# Swaps on a three-helix minibinder for a molybdopterin-binding domain protein

The target is an oxidoreductase molybdopterin-binding domain-containing protein from Deinococcus, and the binder is a 66-residue minibinder.

Target sequence (possibly one domain of the full protein): MFRTVSLGPALLWTLGTAQDQTQPASGTPATVTAPAVSTAATPIVLTGAAQTPHSSSLADLRTFPSRTLTVSSTSGGQSMTHTYRGVLLFDLLKAPKPNLNAGTKNDALRWGVLARGADGYTALFSWGELDPDFRNRPVLLAYEEDRQPLPARDGAVRLVVPGDGKGGRYVSNLVELQGFRTGP

Starting binder, the first template: SEEDEEEAREFREFLLKALELVPKEERIRIVEQAYENTAEAGDLTPGAKRKMLEIAEETLKELKAQ

This is the structural model for those sequences.
């Protein structure tokens, strides 16, 4: 009794469009490859202890050095591997020059950031896991997946968290990064 | 060890501060993320990892009792 499972959208596309779509017809552009939902590129707002609130549009993100990372993650019990392009979260957070107290030993370890998607989904990161001087995890604000814009369900920008075994911090539709500090 | 205890105390402070900044409906998810991230961390001593997992479990229990 196998069954029923196997056929992904790609297979259906191959079967159902043999005629008209074999061709994702050259010249039939946006209709076939357009995201299912109009993606208003909502700027990402930086708030909190990052000191100066501001926002970064997708165009602003593209002015930062980009990184390309191949990452595997698990979703629904299945491992998927994709190549992402985007901006390191650390590089974006460093640009507003957070007010780190250089006179306090290990001050950076008292900082964190909350990342929020458009639906309120929230993930927590510590500065120490991002900072090259500490754990140096290359958390990415990704705007391309496998050399294409992200799938519509992921929004214009999502987080990619290399080293996490599960995808719970891969925040889709990223719209806010809120810095905070612990302790005195 | 004392270092393990200090790291666990800092983790508790960090986690509690983060929870103050999120709506109630997100708090369980945040602590679950912290638990799983701690469990998968390869750079913690066994003692620090154990203490941090205990803190996350305690915090989850308190949140779920609300």
């Amino acid at each position: 009794m196998f069954r029923t499972v196997s056929l992904g959208p790609a297979l259906l596309w191959t079967l159902g469009t043999a005629q008209d779509q074999t061709q994702p017809a050259s010249g039939t552009p946006a209709t076939v490859t357009a995201p299912a939902v109009s993606t208003a590129a909502t700027p990402i707002v930086l708030t909190g202890a990052a000191q100066t609130p501001h926002s970064s549009s997708l165009a602003d993100l593209r002015t930062f050095p980009s990184r390309t990372l191949t990452v595997s993650s698990t979703s629904g019990g299945q491992s998927m591997t994709h190549t992402y392009r985007g901006v390191l979260l650390f590089d974006l957070l460093k640009a507003p020059k957070p007010n780190l107290n250089a006179g306090t030993k290990n001050d950076a370890l008292r900082w964190g950031v909350l990342a929020r998607g458009a639906d309120g989904y929230t993930a927590l990161f510590s500065w120490g896991e991002l900072d090259p001087d500490f754990r140096n995890r290359p958390v990415l604000l990704a705007y391309e997946e496998d050399r294409q814009p992200l799938p519509a369900r992921d929004g214009a920008v999502r987080l990619v968290v290399p080293g996490d075994g599960k995808g719970g911090r891969y925040v889709s539709n990223l719209v806010e990064l809120q810095g905070f500090r612990t302790g005195p | 060890s004392e270092e393990d205890e200090e790291e666990a105390r800092e983790f508790r402070e960090f986690l509690l501060k983060a929870l103050e900044l999120v709506p109630k409906e997100e708090r369980i998810r945040i602590v679950e993320q912290a638990y799983e991230n701690t469990a998968e961390a390869g750079d913690l001593t066994p003692g620090a990892k154990r203490k941090m997992l205990e803190i996350a479990e305690e915090t989850l229990k308190e949140l779920k009792a609300q």

The structures here are computed models, and the binding outcomes are likewise estimates from predicted interfaces; none of it has been measured.

## Leu15Ser

Leu15 sits in the binder's first helix and had no steady contact with the target. The swap replaced a greasy side chain with a small polar one. After Leu15Ser, the binder was predicted to show a large loss in affinity relative to the template, which was kept. Ser15 made no steady target contact either. The pose shifted: the binder's Phe11 now packed against target Leu12, while Ile30 lost Ala123 and Leu124. The contacts don't fully explain the size of the drop, but Leu15 may have helped the binder's own helices pack together, a job serine does poorly.

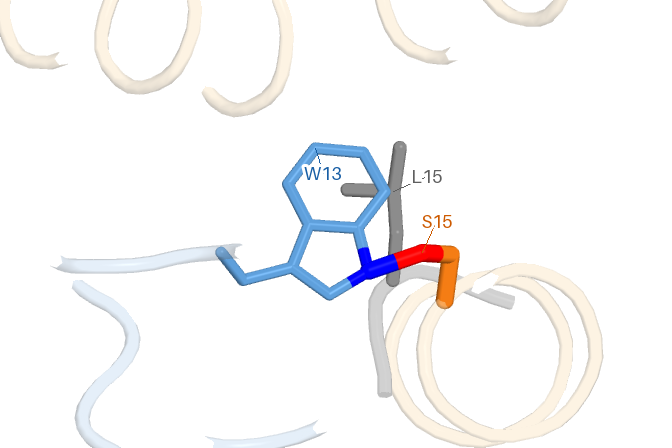
Close-up of Leu15Ser, old side chain gray, new one orange and the target's Trp13 blue, with the old binder laid onto the new pose. The close-ups each come from a single predicted structure, whose polar contacts are dashed; only those that persist from model to model count as bonds in the text.

## Ile30Met

Ile30, in the second helix, packed against target residues Thr122, Ala123 and Leu124. The swap kept the position hydrophobic but exchanged a branched side chain for a longer, more flexible one. Bearing Ile30Met, the binder was predicted to bind the target much less strongly, so the template stayed. The pose shifted, and Met30 touched Leu114, Thr122 and Leu124 but no longer Ala123. Methionine's extra length and flexibility may suit this surface poorly, though the contact list changed only modestly.

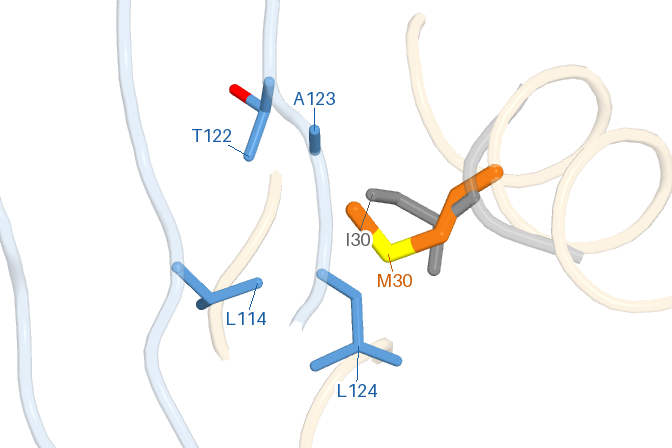
Close-up of Ile30Met with the target's Leu114, Thr122, Ala123 and Leu124.

## Ile30Leu

The same residue was tried again, still from the original template, with Ile30 resting on Thr122, Ala123 and Leu124. Leucine has the same number of carbons as isoleucine, branched at a different point. The predicted effect of Ile30Leu on binding, judged against the template, was neutral, and the swap was not carried forward. Leu30 packed against the same three target residues. Its similar size and greasiness probably let it stand in for isoleucine.

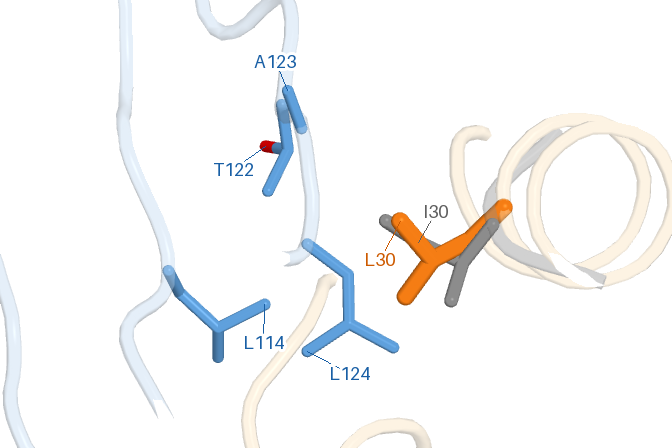
Close-up of Ile30Leu with the target's Leu114, Thr122, Ala123 and Leu124.

## Glu26Thr

Glu26, near the start of the second helix, used its side chain to hydrogen-bond to the backbone of target Thr122. Threonine is also polar, but shorter and uncharged. Owing to Glu26Thr, the modelled complex weakened severely, and the template was unchanged. The model gave no trustworthy placement for this variant, so its contacts can't be read. One inference is that threonine is too short to replace the lost hydrogen bond.

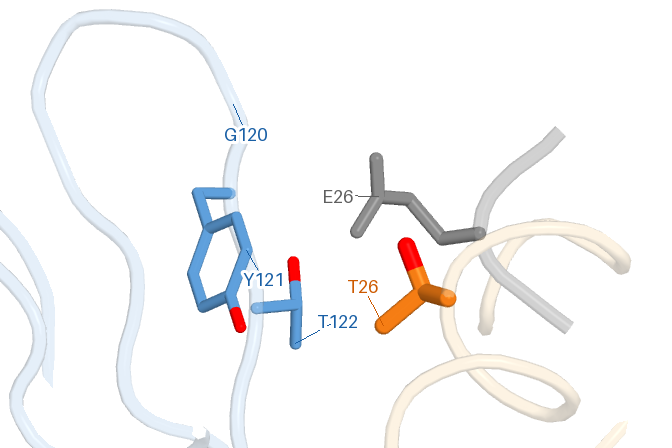
Close-up of Glu26Thr with the target's Gly120, Tyr121 and Thr122, the variant laid onto the earlier design's pose.

## Leu21Asp

Leu21, toward the end of the first helix, packed against target Leu114 and Phe180, while its backbone hydrogen-bonded to Arg116. The swap put a negative charge in place of the hydrophobic side chain. Following Leu21Asp, the target was predicted to be bound far worse than by the template, which remained in place. The backbone bond to Arg116 survived, and Asp21 now packed against and hydrogen-bonded to Gln178. Gone were the contacts with Leu114 and Phe180 and, as the pose shifted, Glu26's bond to Thr122. A charged group is probably a poor replacement for leucine beside such nonpolar neighbors.

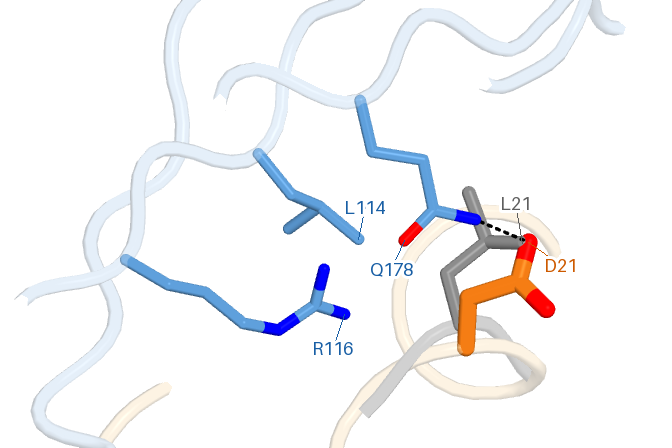
Close-up of Leu21Asp with the target's Leu114, Arg116 and Gln178, the old binder laid onto the new pose.

## Phe14Asp

Phe14, in the first helix, was in broad contact with the target, packing against Gly112, Leu124, Ser126, Phe180 and Thr182. Aspartate is smaller and negatively charged. After Phe14Asp, the binder was predicted to show a loss in affinity relative to the template, so the swap was dropped. The variant settled in a different pose, where Asp14 formed salt bridges with target Arg62 and Arg85 and a hydrogen bond with Ser66. Aspartate's charge suits those arginines, but it probably could not replace phenylalanine's hydrophobic packing at the original site.

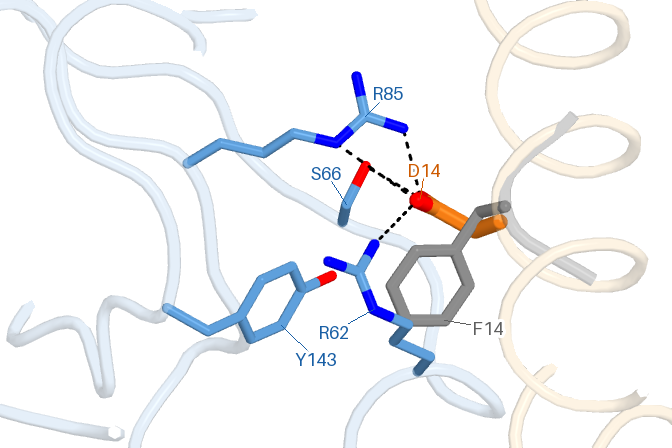
Close-up of Phe14Asp with the target's Arg62, Ser66, Arg85 and Tyr143, the old binder laid onto the new pose.

## Glu26Gln

Back at position 26, Glu26 still held the backbone of target Thr122 through its side chain. Glutamine is nearly the same size, but carries a neutral amide instead of a negative charge. Bearing Glu26Gln, the binder was predicted to bind the target more strongly, and this variant became the new template. Gln26 hydrogen-bonded to the backbone of both Gly120 and Thr122. With a shift in pose, the binder's Arg29 also gained hydrogen bonds to Tyr121 and to the backbone of Thr122. A neutral side chain of this length may simply suit the exposed backbone better.

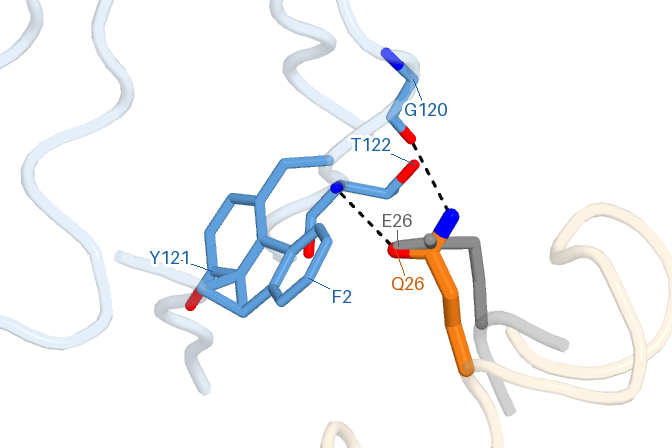
Close-up of Glu26Gln with the target's Phe2, Gly120, Tyr121 and Thr122.

## Gln26Val

The next swap tested the newly placed glutamine, which reached the backbone of Gly120 and Thr122. Valine is shorter, branched and hydrophobic. The predicted effect of Gln26Val on binding, judged against the template, was a large reduction, so Gln26 stayed. No reliable pose emerged, leaving no new contacts to interpret. The likely reason is that valine's side chain cannot hydrogen-bond at all.

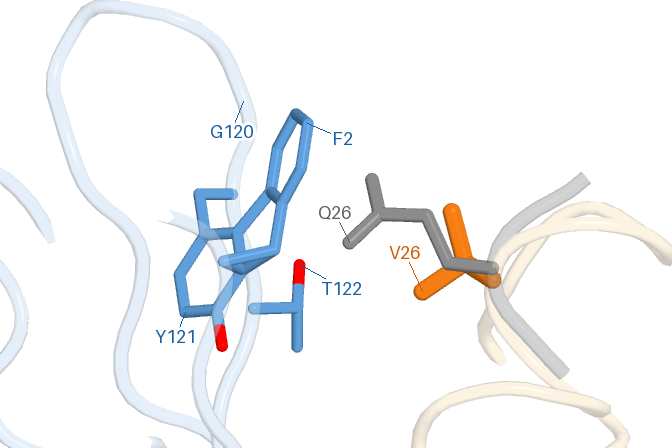
Close-up of Gln26Val with the target's Phe2, Gly120, Tyr121 and Thr122, the variant laid onto the earlier design's pose.

## Phe14Gln

In the template carrying Gln26, Phe14 packed against target Gly112, Leu124, Ser126 and Phe180. This swap introduced a polar but uncharged side chain. Owing to Phe14Gln, the modelled complex weakened greatly, and the template held. The variant's placement was too uncertain to support any contacts. Even without a charge, glutamine is polar, and that probably costs it much of the hydrophobic packing phenylalanine supplied.

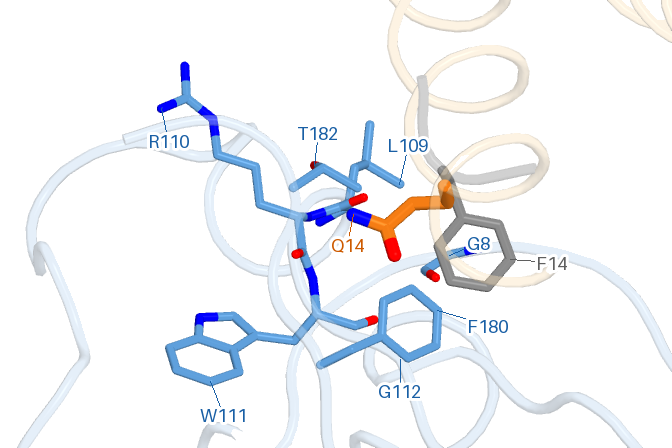
Close-up of Phe14Gln with the target's Gly8, Leu109, Arg110, Trp111, Gly112, Phe180 and Thr182, the variant laid onto the earlier design's pose.

## Phe11Val

Phe11, in the first helix, had no steady target contact in the template. Valine keeps the position hydrophobic but removes the aromatic ring. Following Phe11Val, the target was predicted to be bound about as well as by the template, which was retained. The pose shifted: Val11 packed against target Pro9 and Trp13, Leu15 and Ala34 also met Trp13, and Glu10 formed a salt bridge with Arg110. Glu36 lost its packing against Lys166. The new contacts may have been offset by losses elsewhere; the contact list alone does not settle it.

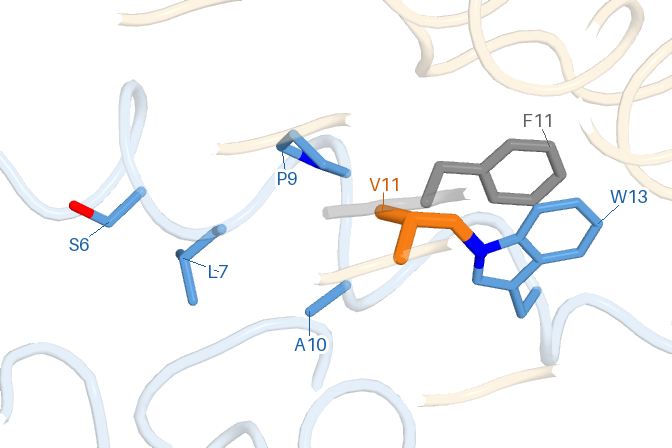
Close-up of Phe11Val with the target's Ser6, Leu7, Pro9, Ala10 and Trp13.

## Thr38Tyr

Thr38, in the second helix, also lacked a steady target contact. Tyrosine offered a much larger, aromatic side chain. After Thr38Tyr, the binder was predicted to show rough parity in affinity with the template, and the swap was not kept. Tyr38 still found no steady partner on the target. Elsewhere, Glu10 gained a salt bridge with Arg110, and Glu36 lost its packing against Lys166. With the new ring making no steady contact, there was probably little for its size to contribute.

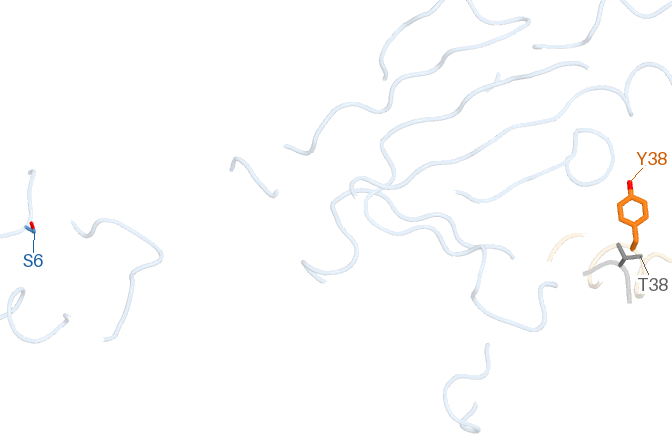
Close-up of Thr38Tyr with the target's Ser6.

## Phe14Val

Phe14 came up once more, still packed against target Gly112, Leu124, Ser126 and Phe180. Valine is much smaller, but stays nonpolar. Bearing Phe14Val, the binder was predicted to bind the target more strongly, and the variant replaced the template, with Gln26 also in place. After a shift in pose, Val14 packed against Arg110 and Phe180, and neighboring Glu13 met Thr182. Valine touched fewer residues than phenylalanine had, so contacts alone don't explain the gain; a compact hydrophobic side chain may fit with less crowding.

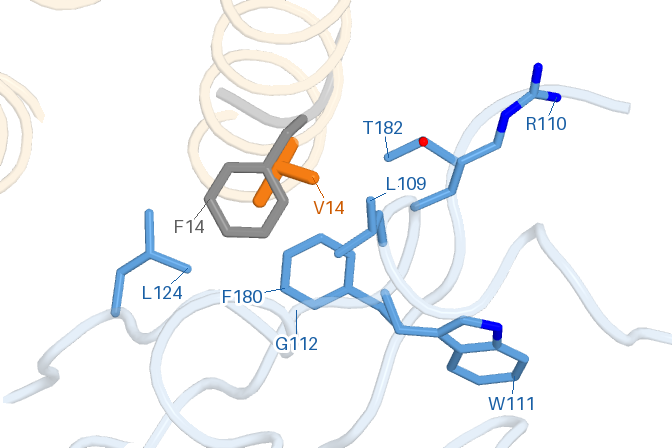
Close-up of Phe14Val with the target's Leu109, Arg110, Trp111, Gly112, Leu124, Phe180 and Thr182.

## Asn37Glu

Asn37, in the second helix, only grazed target Asp164 and Arg169. The swap introduced a negative charge near a surface bearing both acidic and basic groups. The predicted effect of Asn37Glu on binding, judged against the template, was roughly neutral, so asparagine remained. Glu37 formed a salt bridge with Arg137 but also lay close to Glu129, which has the same charge. Attraction to one and repulsion from the other may have largely canceled.

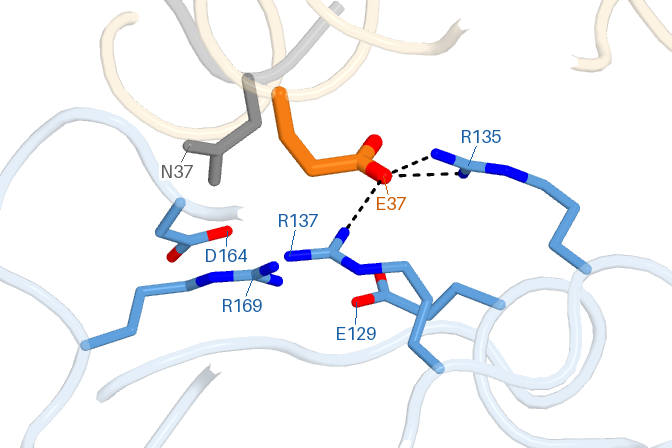
Close-up of Asn37Glu with the target's Glu129, Arg135, Arg137, Asp164 and Arg169.

## Ala18Ile

Ala18, in the first helix, packed its small side chain against target Leu124 and Phe180. Isoleucine is also hydrophobic, but considerably bulkier. Owing to Ala18Ile, the modelled complex weakened sharply, and the template kept its alanine. No dependable pose was available from which to read contacts. Since both residues are nonpolar, the likely problem is size: there may be too little room for the larger side chain.

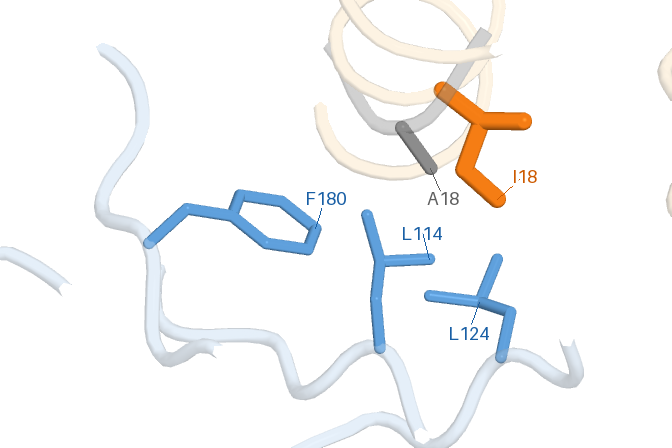
Close-up of Ala18Ile with the target's Leu114, Leu124 and Phe180, the variant laid onto the earlier design's pose.

## Ile55Ala

Ile55 sits in the third helix, without steady contact with the target. Alanine trimmed it to a much smaller hydrophobic side chain. Following Ile55Ala, the target was predicted to be bound about as well as by the template, which was not replaced. Ala55 likewise made no steady target contact, though Val14 picked up packing against Thr182. A position this removed from the target probably has little direct influence on binding.

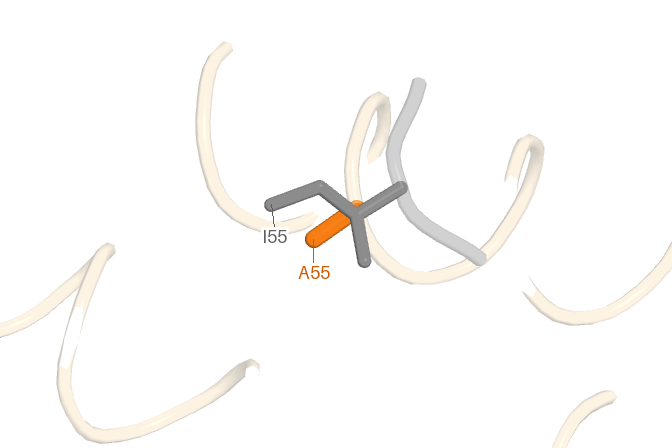
Close-up of Ile55Ala, where no target residue is close enough to be drawn.

## Glu36Asp

Glu36, in the second helix, formed a salt bridge with target Lys166. Aspartate carries the same charge on a slightly shorter side chain. After Glu36Asp, the binder was predicted to show approximate parity in affinity with the template, and glutamate was retained. Asp36 made the same salt bridge. Conserving the charge was probably enough to preserve the interaction.

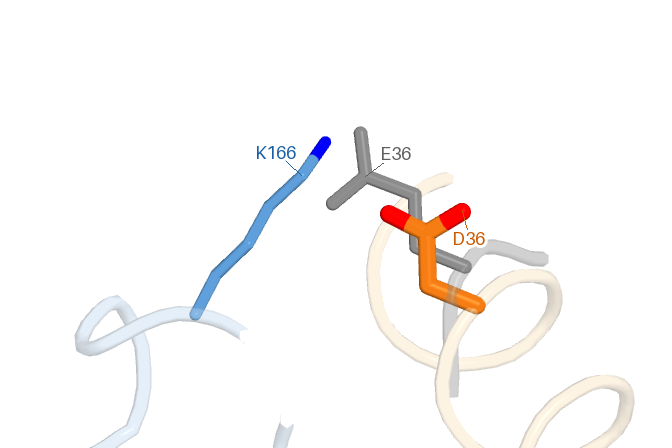
Close-up of Glu36Asp with the target's Lys166.

## Gln26Val with Val14 in place

The swap at position 26 was repeated in the template that now carried Val14. Gln26 again held the backbone of target Gly120 and Thr122 through its side chain. Bearing Gln26Val, the binder was predicted to bind the target much less strongly, so glutamine stayed. Once more, the model yielded no reliable pose. The loss of side-chain hydrogen bonding remains the simplest inference, and it appears not to depend on whether position 14 is phenylalanine or valine.

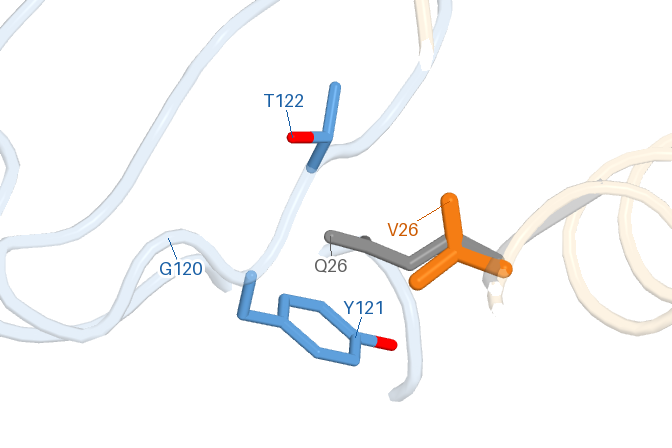
Close-up of Gln26Val with the target's Gly120, Tyr121 and Thr122, the variant laid onto the earlier design's pose.

## The final design

The best design overall was the template carrying Glu26Gln and Phe14Val. It was predicted to bind far better than the starting binder, with a confidently modelled interface.

Final binder: SEEDEEEAREFREVLLKALELVPKEQRIRIVEQAYENTAEAGDLTPGAKRKMLEIAEETLKELKAQ

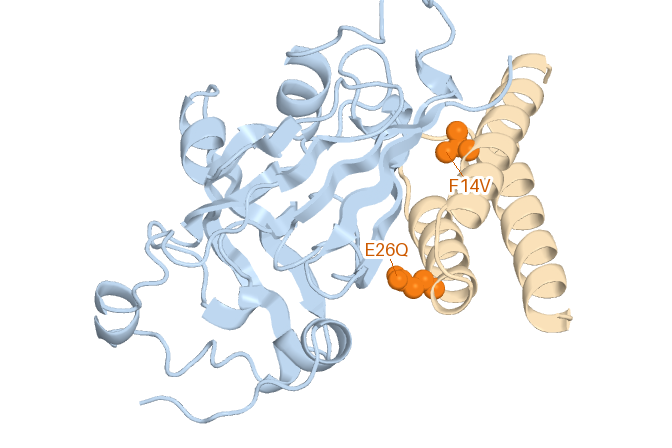
The whole final complex, target pale blue and binder pale orange, with the side chains that differ from the start as orange spheres.

## What this target wants from a binder

The predictions favor a first helix that presents a compact, nonpolar face. Leu21 packs against target Leu114 and Phe180, Ala18 fits against Leu124 and Phe180, and Val14 meets Arg110 and Phe180. Position 14 favored valine over phenylalanine, while aspartate and glutamine both fared worse than phenylalanine. Position 18 seems to need a small side chain, and position 21 a hydrophobic one, though each rests on a single variant.

On the second helix, position 26 favors a side chain long enough to hydrogen-bond to the backbone of Gly120 and Thr122. Glutamine was predicted to do this best, glutamate less well, and threonine and valine poorly. Nearby, Arg29 and Gln33 add polar contacts around Tyr121, but neither was varied. Position 30 accepts isoleucine or leucine against Leu124, but not methionine.

Acidic side chains belong where the target offers a basic partner: either glutamate or aspartate at position 36 can pair with Lys166, and Asp43 pairs with Arg135. A new charge at position 37 brought no clear gain, perhaps because target Glu129 lies near Arg137.

The predictions therefore advise against polar or charged groups at positions 14 and 21, extra bulk at 18, and side chains at 26 that are too short or cannot hydrogen-bond. Lack of target contact does not make a residue expendable: positions 11, 38 and 55 tolerated the swaps tried, but Leu15 did not tolerate serine.